The target is a cold-shock protein from Hyphomicrobiales, or possibly one domain of it, and the binder is a 125-residue nanobody.

Target sequence: MSAHRFAVGLSVRLRDRSHISPNAAETYRITAIMPVRDSQPQYRIRNDELGQDRVSKEENLEPIEWGMPRH

Starting nanobody: QVQLQESGGGLVQAGGSLRLSCAASGRTSSIDAMGWFRKAPGKEREFVAAIRLESGSTYYADSVKGRFAFSRDNAKNTVYLQMNSLKPEDTAVYYCVAKTDSGKFTLLIEDFKYWGQGTQVTVSS

Co-folded model of the target and the binder:
């Protein structure tokens, strides 16, 4: 029933548009799906190395490319 | 149409191991990747792991990295998930999933069109 495109357990990156800071390749793992707000799916996400836990709208998340070769 | 059949679930003590199997049948040539989700009572469905069949590339959820590992039959229609160092929090119904040719290199829930019926894994403390 949910419009959520990401699942708990997956890693994502924040789409860093506004001020920022290092557009580090920092990744977060999805720890919970959250109710839709303002017509946007939401997620609780966490970066364990930094101890950061936050809620993000789906529009602010990018999927991690998987299985792509890298140099 | 693709059908997925899981096996290998069961009851095991914490610290133990199980190997899950998933056999695909039907239009298997369309399968790009296979993987596992799990669902425990009172929790949201959780991604566990996936493997690209052509390349063998794997992706694991952080909660299982280092403990779970894929392998597969030479036929590529059967994948296995070796689950080691099992913890009570790994208790769940494990669903085999398959994603068809989409050309995408990302993991989205909508890409997993086929789901098995599930196999119960119970880890006692």

The site spans the target's H4 to S11, R29, I33 and P63 to P69, a mix of strands and loops. Residues are numbered sequentially along each chain, not by an antibody scheme. All structures and binding effects here are model predictions, and experiments might show otherwise.

Initially, the nanobody's framework lies against target A7 to L10, R29 and I33. CDR1 and CDR2 meet target W66, with CDR2 also reaching S11, while CDR3 touches R5 to A7, L10, P63 and W66. Each round mutates the best design so far and is compared with it.

## Round 1: position 106

What does T106V do in CDR3? Predicted affinity increases, and the mutation is kept. Threonine packed against target P63; valine does so too and adds E65. Replacing a hydroxyl with a methyl probably suits the nonpolar proline ring. Elsewhere, binder Y59 loses a hydrogen bond to target S11, and binder D62 leaves target R29.

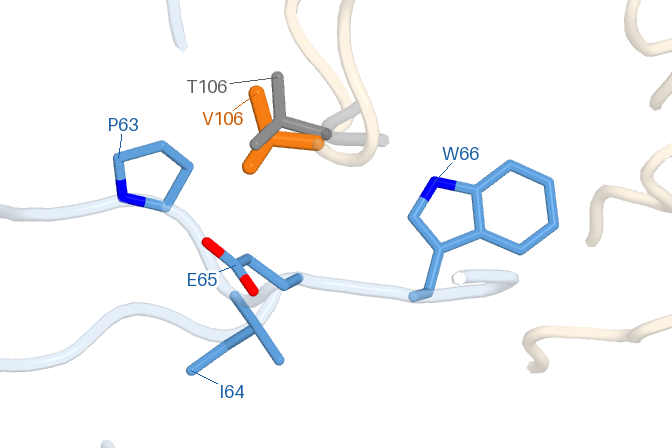
T106V beside target P63 to W66, with the old side chain gray, the new one orange and target residues blue. Here and below, any dashes link polar atoms that lie close in one sampled model; the description keeps to bonds found in a majority of the models.

## Round 2: positions 105, 107 and 108

How do F105Y, L107V and L108M fare together in CDR3? The variant underperforms in silico and is dropped. Binder 105 still hydrogen-bonds to target W66, but its packing shifts from M68 to P63 and E65. Binder 107 keeps target L10 and loses W66, while 108 retains R5 and F6. The lost packing may outweigh relief of a like-charge approach between binder K104 and target R5, though no mutation can be blamed individually.

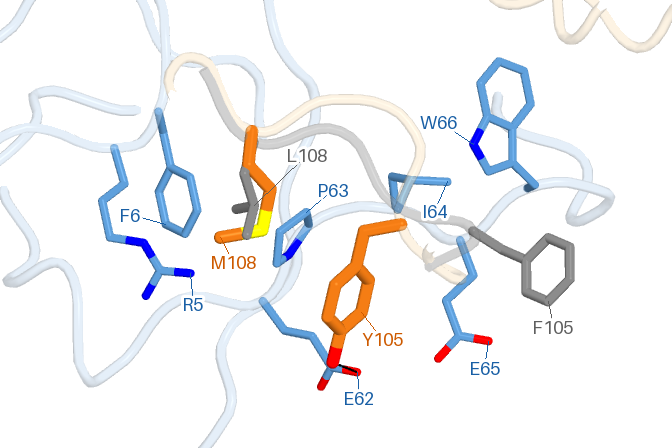
F105Y and L108M with target R5, F6 and E62 to W66.

## Round 3: position 108

What follows from L108K in CDR3? It is predicted to be severely damaging, so leucine stays. Leucine packed against target R5 and F6, whereas the lysine variant cannot be placed reliably on the target. A positive charge beside arginine, in place of nonpolar packing, is a plausible cause.

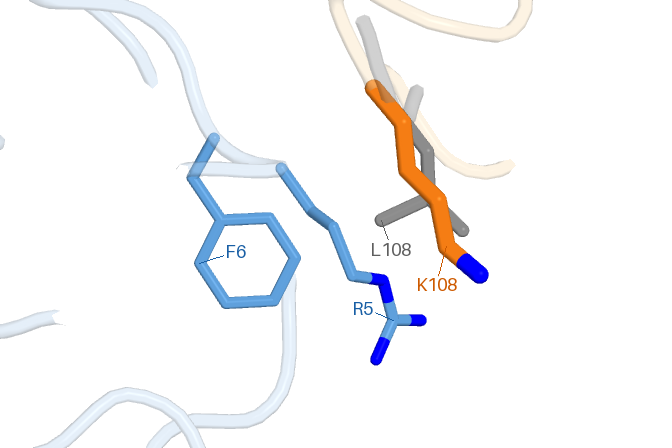
L108K with target R5 and F6.

## Round 4: positions 99, 107 and 108

What happens when CDR3 receives K99R, L107V and L108M? The combination is predicted to stabilize the complex, and all three carry forward. Binder K99 had no consistent contact, but arginine packs against target W66, perhaps because its flat, charged tip suits an aromatic ring. Binder V107 retains target L10 and W66, while M108 keeps R5 but loses F6. Binder S57 gains a hydrogen bond involving backbone with target W66, and binder F105 reaches target E65.

Round 2 shared two of these mutations, so the difference lies in adding K99R, omitting F105Y, or both.

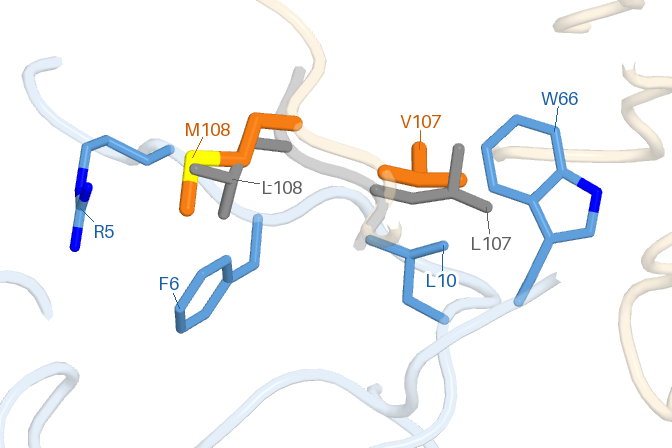
L107V and L108M with target R5, F6, L10 and W66.

## Round 5: arginine 99

What is the effect of R99G in CDR3? The variant underperforms badly in silico and is discarded. Arginine rested against target W66; with glycine, the binding arrangement is uncertain. Removing the side chain gives up that packing and may also loosen the loop.

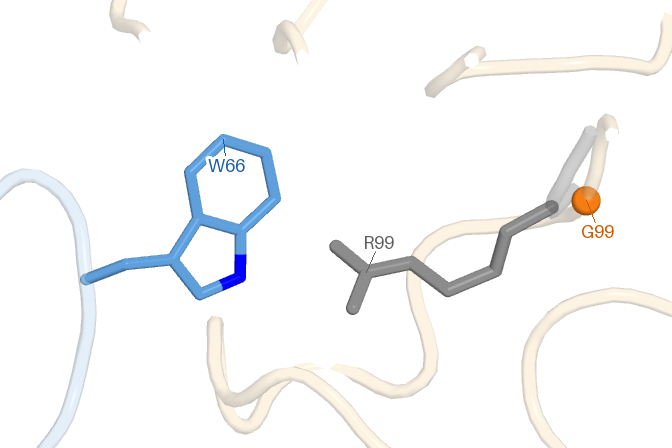
R99G with target W66.

## Round 6: positions 52, 59 and 105

How does the design respond to R52K and Y59N in CDR2 with F105Y in CDR3? They are predicted to destabilize the complex greatly, and none is kept. All three original residues contacted target W66. Binder Y59 also packed on target L10 and bonded to the S11 backbone, while binder F105 lay along target E65 and G67 to P69. No dependable model of the new complex emerges, and the mutations' separate effects are unknown.

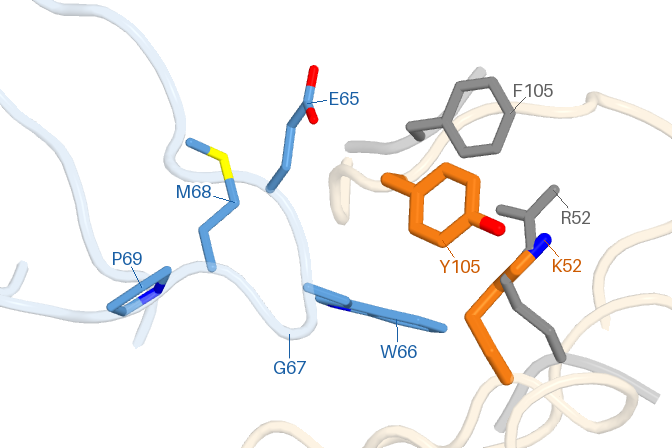
F105Y and R52K with target E65 to P69.

## Round 7: isoleucine 51

What does I51G do in CDR2? Predicted affinity decreases sharply, so isoleucine remains. It only grazed target W66, yet the glycine variant has no trustworthy placement. So faint a contact hardly explains the loss; a side chain here may instead support the nanobody's own structure.

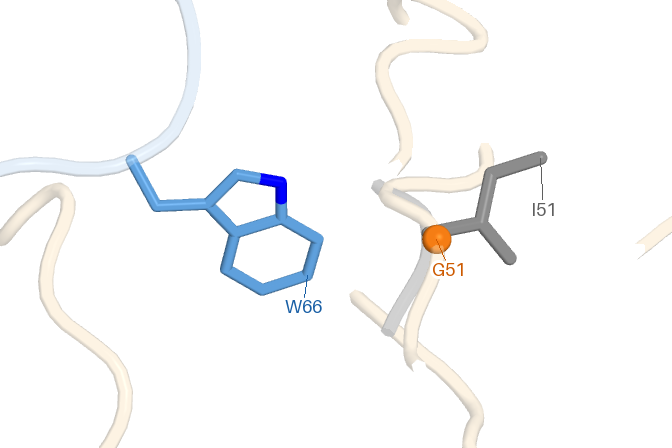
I51G with target W66.

## Round 8: positions 108, 109 and 113

What comes of M108V, I109L and K113A in CDR3? The set is predicted to be highly damaging and is rejected. Binder 108 trades target R5 for F6, 109 keeps its backbone hydrogen bond with R5, and 113 makes no lasting contact in either form. Binder F105 loses target E65. These modest shifts neither explain the size of the drop nor single out a mutation.

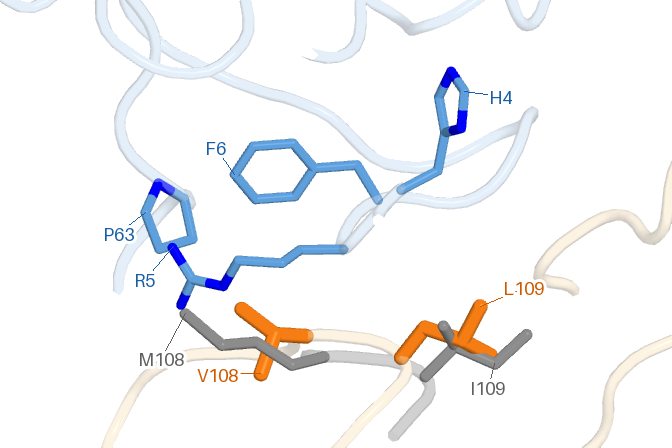
M108V and I109L with target H4 to F6 and P63.

## Round 9: position 107

What happens with V107L, which restores the starting CDR3 residue? Predicted affinity falls steeply, and valine stays. Both residues pack against target L10 and W66. Binder Y59 loses target L10 but regains a hydrogen bond to S11, while binder F47 and D62 pick up target G9 and R29, respectively.

The contacts offer no clear explanation, although the larger leucine may displace its neighbors. This reversal does isolate one mutation from round 4: in this background, valine is favored.

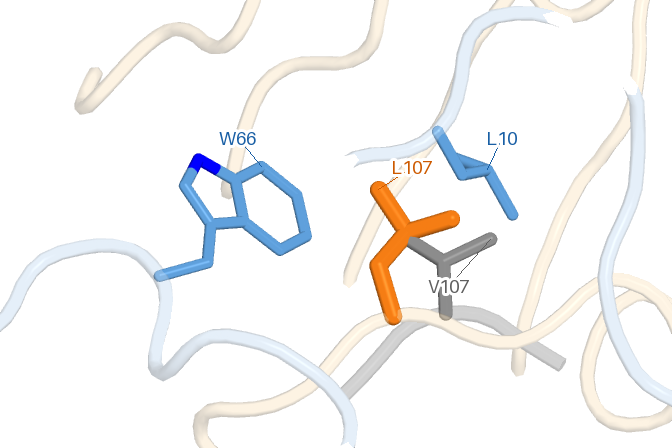
V107L with target L10 and W66.

## Round 10: positions 52, 99 and 105

How do R52I in CDR2 and R99M and F105N in CDR3 perform? Together they underperform by a wide margin in silico and are set aside. Both arginines packed on target W66, and binder F105 bonded to its backbone while covering target E65 and G67 to P69. The variant's position on the target is unresolved. Losing several flat side chains around the tryptophan could be responsible.

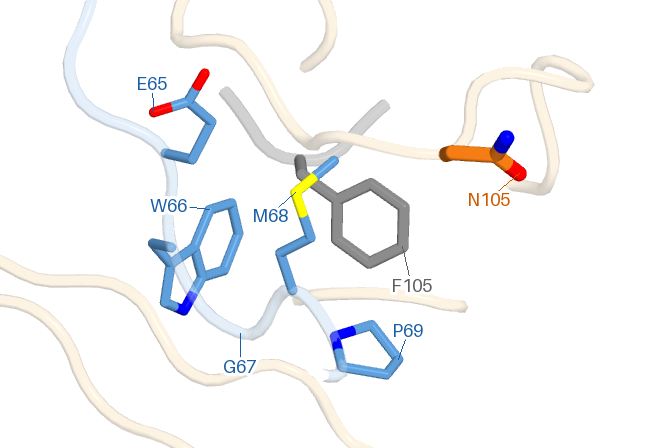
F105N with target E65 to P69, the variant laid onto the earlier design's pose.

## Round 11: position 50

What does A50V bring to CDR2? It is predicted to be advantageous and joins the best design so far. Like alanine, valine packs against target W66, and its extra methyl groups probably fill the space beside the ring more snugly. Binder F47 also gains contact with target G9.

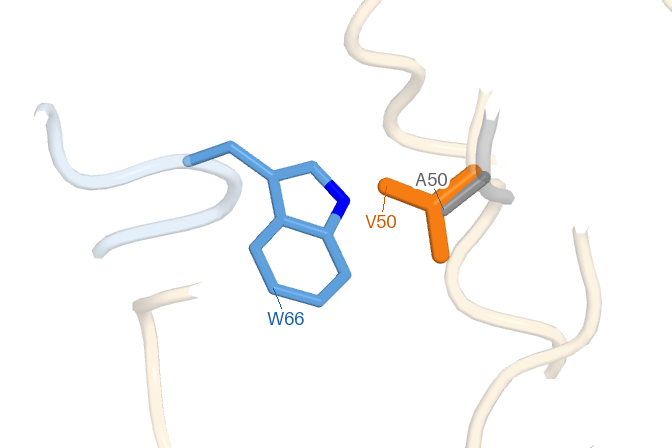
A50V with target W66.

## Round 12: arginine 99 again

How does R99F fare in CDR3? It is predicted to destabilize the complex severely, so arginine is retained. By now arginine only brushes target W66, yet the phenylalanine variant yields no reliable complex. With both glycine and phenylalanine faring poorly, bulk alone seems insufficient. A long, flexible, charged side chain may help shape CDR3.

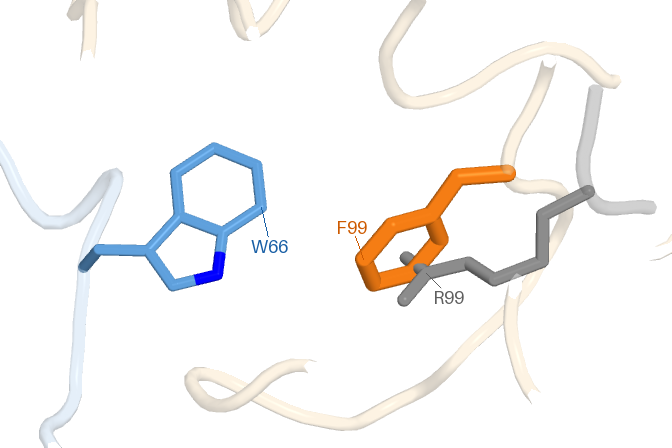
R99F with target W66.

## Round 13: isoleucine 51 again

What is the result of I51H in CDR2? It is predicted to be tolerated, with essentially unchanged affinity, and is not adopted. Histidine skims target W66 as isoleucine did, while binder R52 loses target G67. Taken with round 7, this suggests that the position needs some bulk but can accept different chemistry.

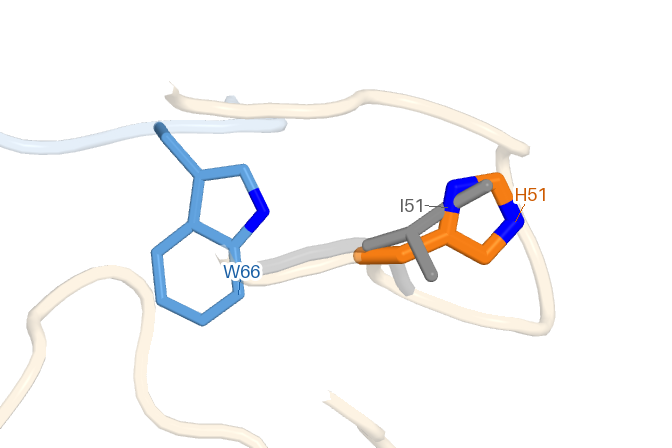
I51H with target W66.

## Round 14: positions 50, 59 and 105

What follows from V50N and Y59T in CDR2 with F105I in CDR3? Predicted affinity decreases greatly, and the variant is dropped. All three original residues met target W66, with binder Y59 also engaging target L10 and S11, and binder F105 covering target G67 to P69. The new contacts cannot be assigned with confidence. Adding polarity beside the tryptophan while removing two aromatic rings may erode its surroundings.

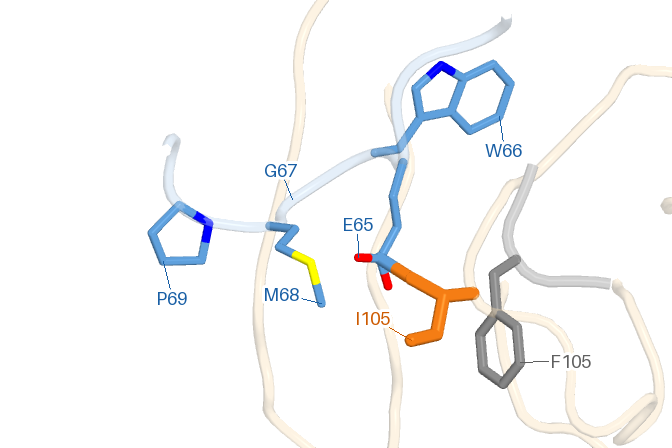
F105I with target E65 to P69.

## Round 15: positions 52, 105 and 106

What happens when R52I in CDR2 accompanies F105I and V106K in CDR3? The trio is predicted to be very damaging and is not kept. Binder R52 packed on target W66 and G67, binder F105 engaged W66 to P69, and binder V106 touched P63 and E65. No convincing bound arrangement replaces these contacts. Lysine might have paired with target E65, but any such benefit fails to rescue the combination.

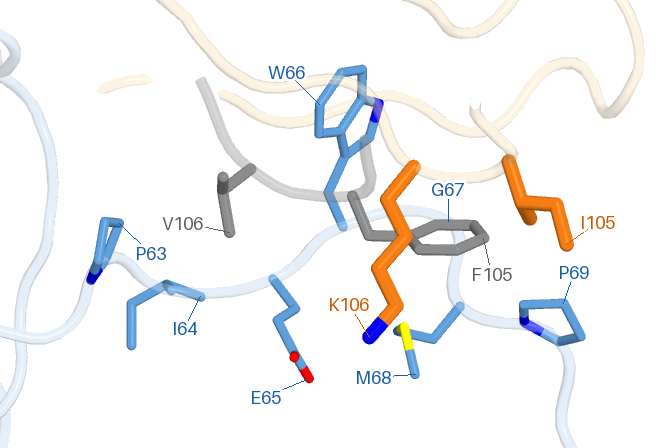
F105I and V106K with target P63 to P69, the variant laid onto the earlier design's pose.

## Round 16: position 104

What does K104Y do in CDR3? It underperforms in silico, so lysine stays. Lysine lightly touched target W66, and tyrosine finds no stable partner on the target. The ring adds no packing, but the contacts say little about why the result is worse.

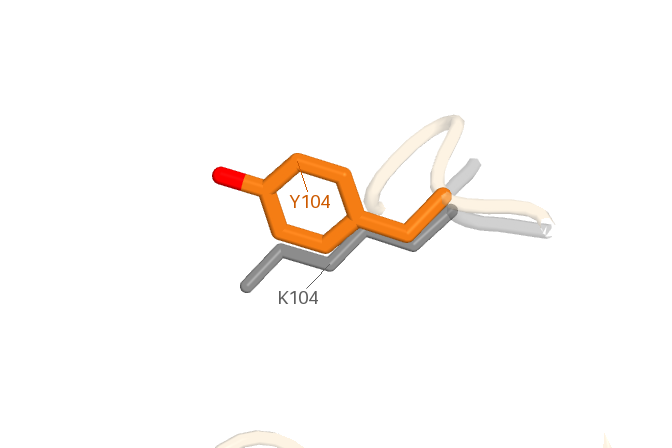
K104Y, with no target residue near enough to be drawn.

## Round 17: position 109

How does I109T in CDR3 affect the design? It is predicted to destabilize the complex and is rejected. Isoleucine packed against target R5 and formed a backbone-to-backbone hydrogen bond with it; threonine merely grazes R5 and A7. Binder F37 also loses target A7, although binder R52 gains a hydrogen bond to the W66 backbone. The smaller, polar side chain probably seats this end of CDR3 less well.

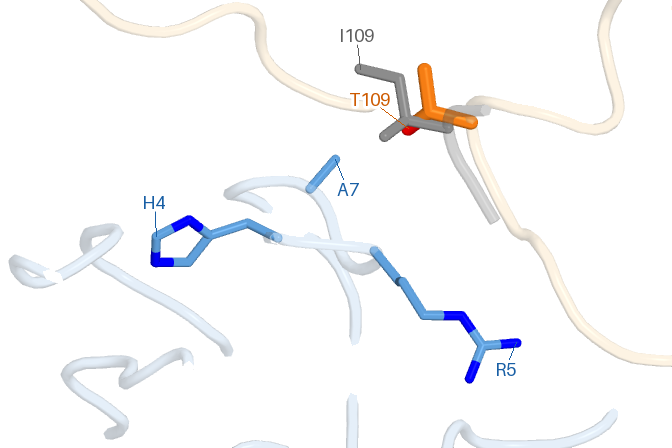
I109T with target H4, R5 and A7.

## What the predictions favor

The best design overall comes from round 11 and carries A50V, K99R, T106V, L107V and L108M. It far outperforms the starting nanobody in silico, and its interface is modelled with confidence.

Final nanobody: QVQLQESGGGLVQAGGSLRLSCAASGRTSSIDAMGWFRKAPGKEREFVAVIRLESGSTYYADSVKGRFAFSRDNAKNTVYLQMNSLKPEDTAVYYCVARTDSGKFVVMIEDFKYWGQGTQVTVSS

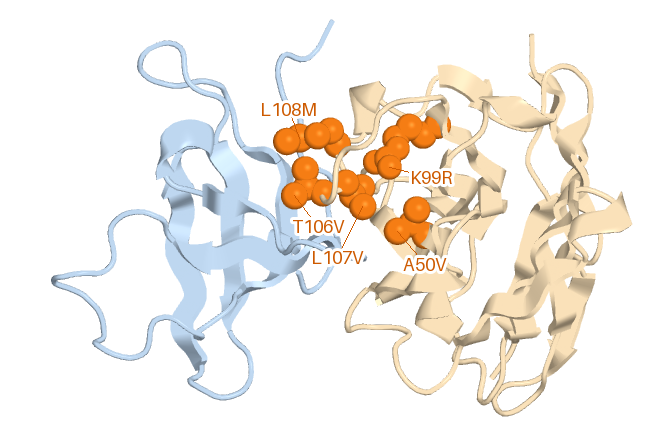
The whole final complex, with the target pale blue, the binder pale orange and side chains that differ from the start as orange spheres.

The predictions favor close packing around target W66 by binder A33, V50, R52, Y59 and V107, with hydrogen bonds involving backbone from S57 and F105. Valine is preferred to alanine at binder 50, to leucine at 107, and to threonine at 106, which faces target P63 and E65. Binder R52, Y59 and F105 look worth preserving, though they were only changed in combinations.

Along the target's N-terminal stretch, the favored design places nonpolar M108 against R5 and F6, I109 against R5, and acidic E110 in a salt bridge with R5. Backbone hydrogen bonds join binder I109 to target R5 and binder F47 to target V8.

The predictions argue against lysine at binder 108, threonine at 109, tyrosine at 104, glycine at 51, and glycine or phenylalanine in place of R99. At 51 and 99, even residues that scarcely reach the target appear to matter.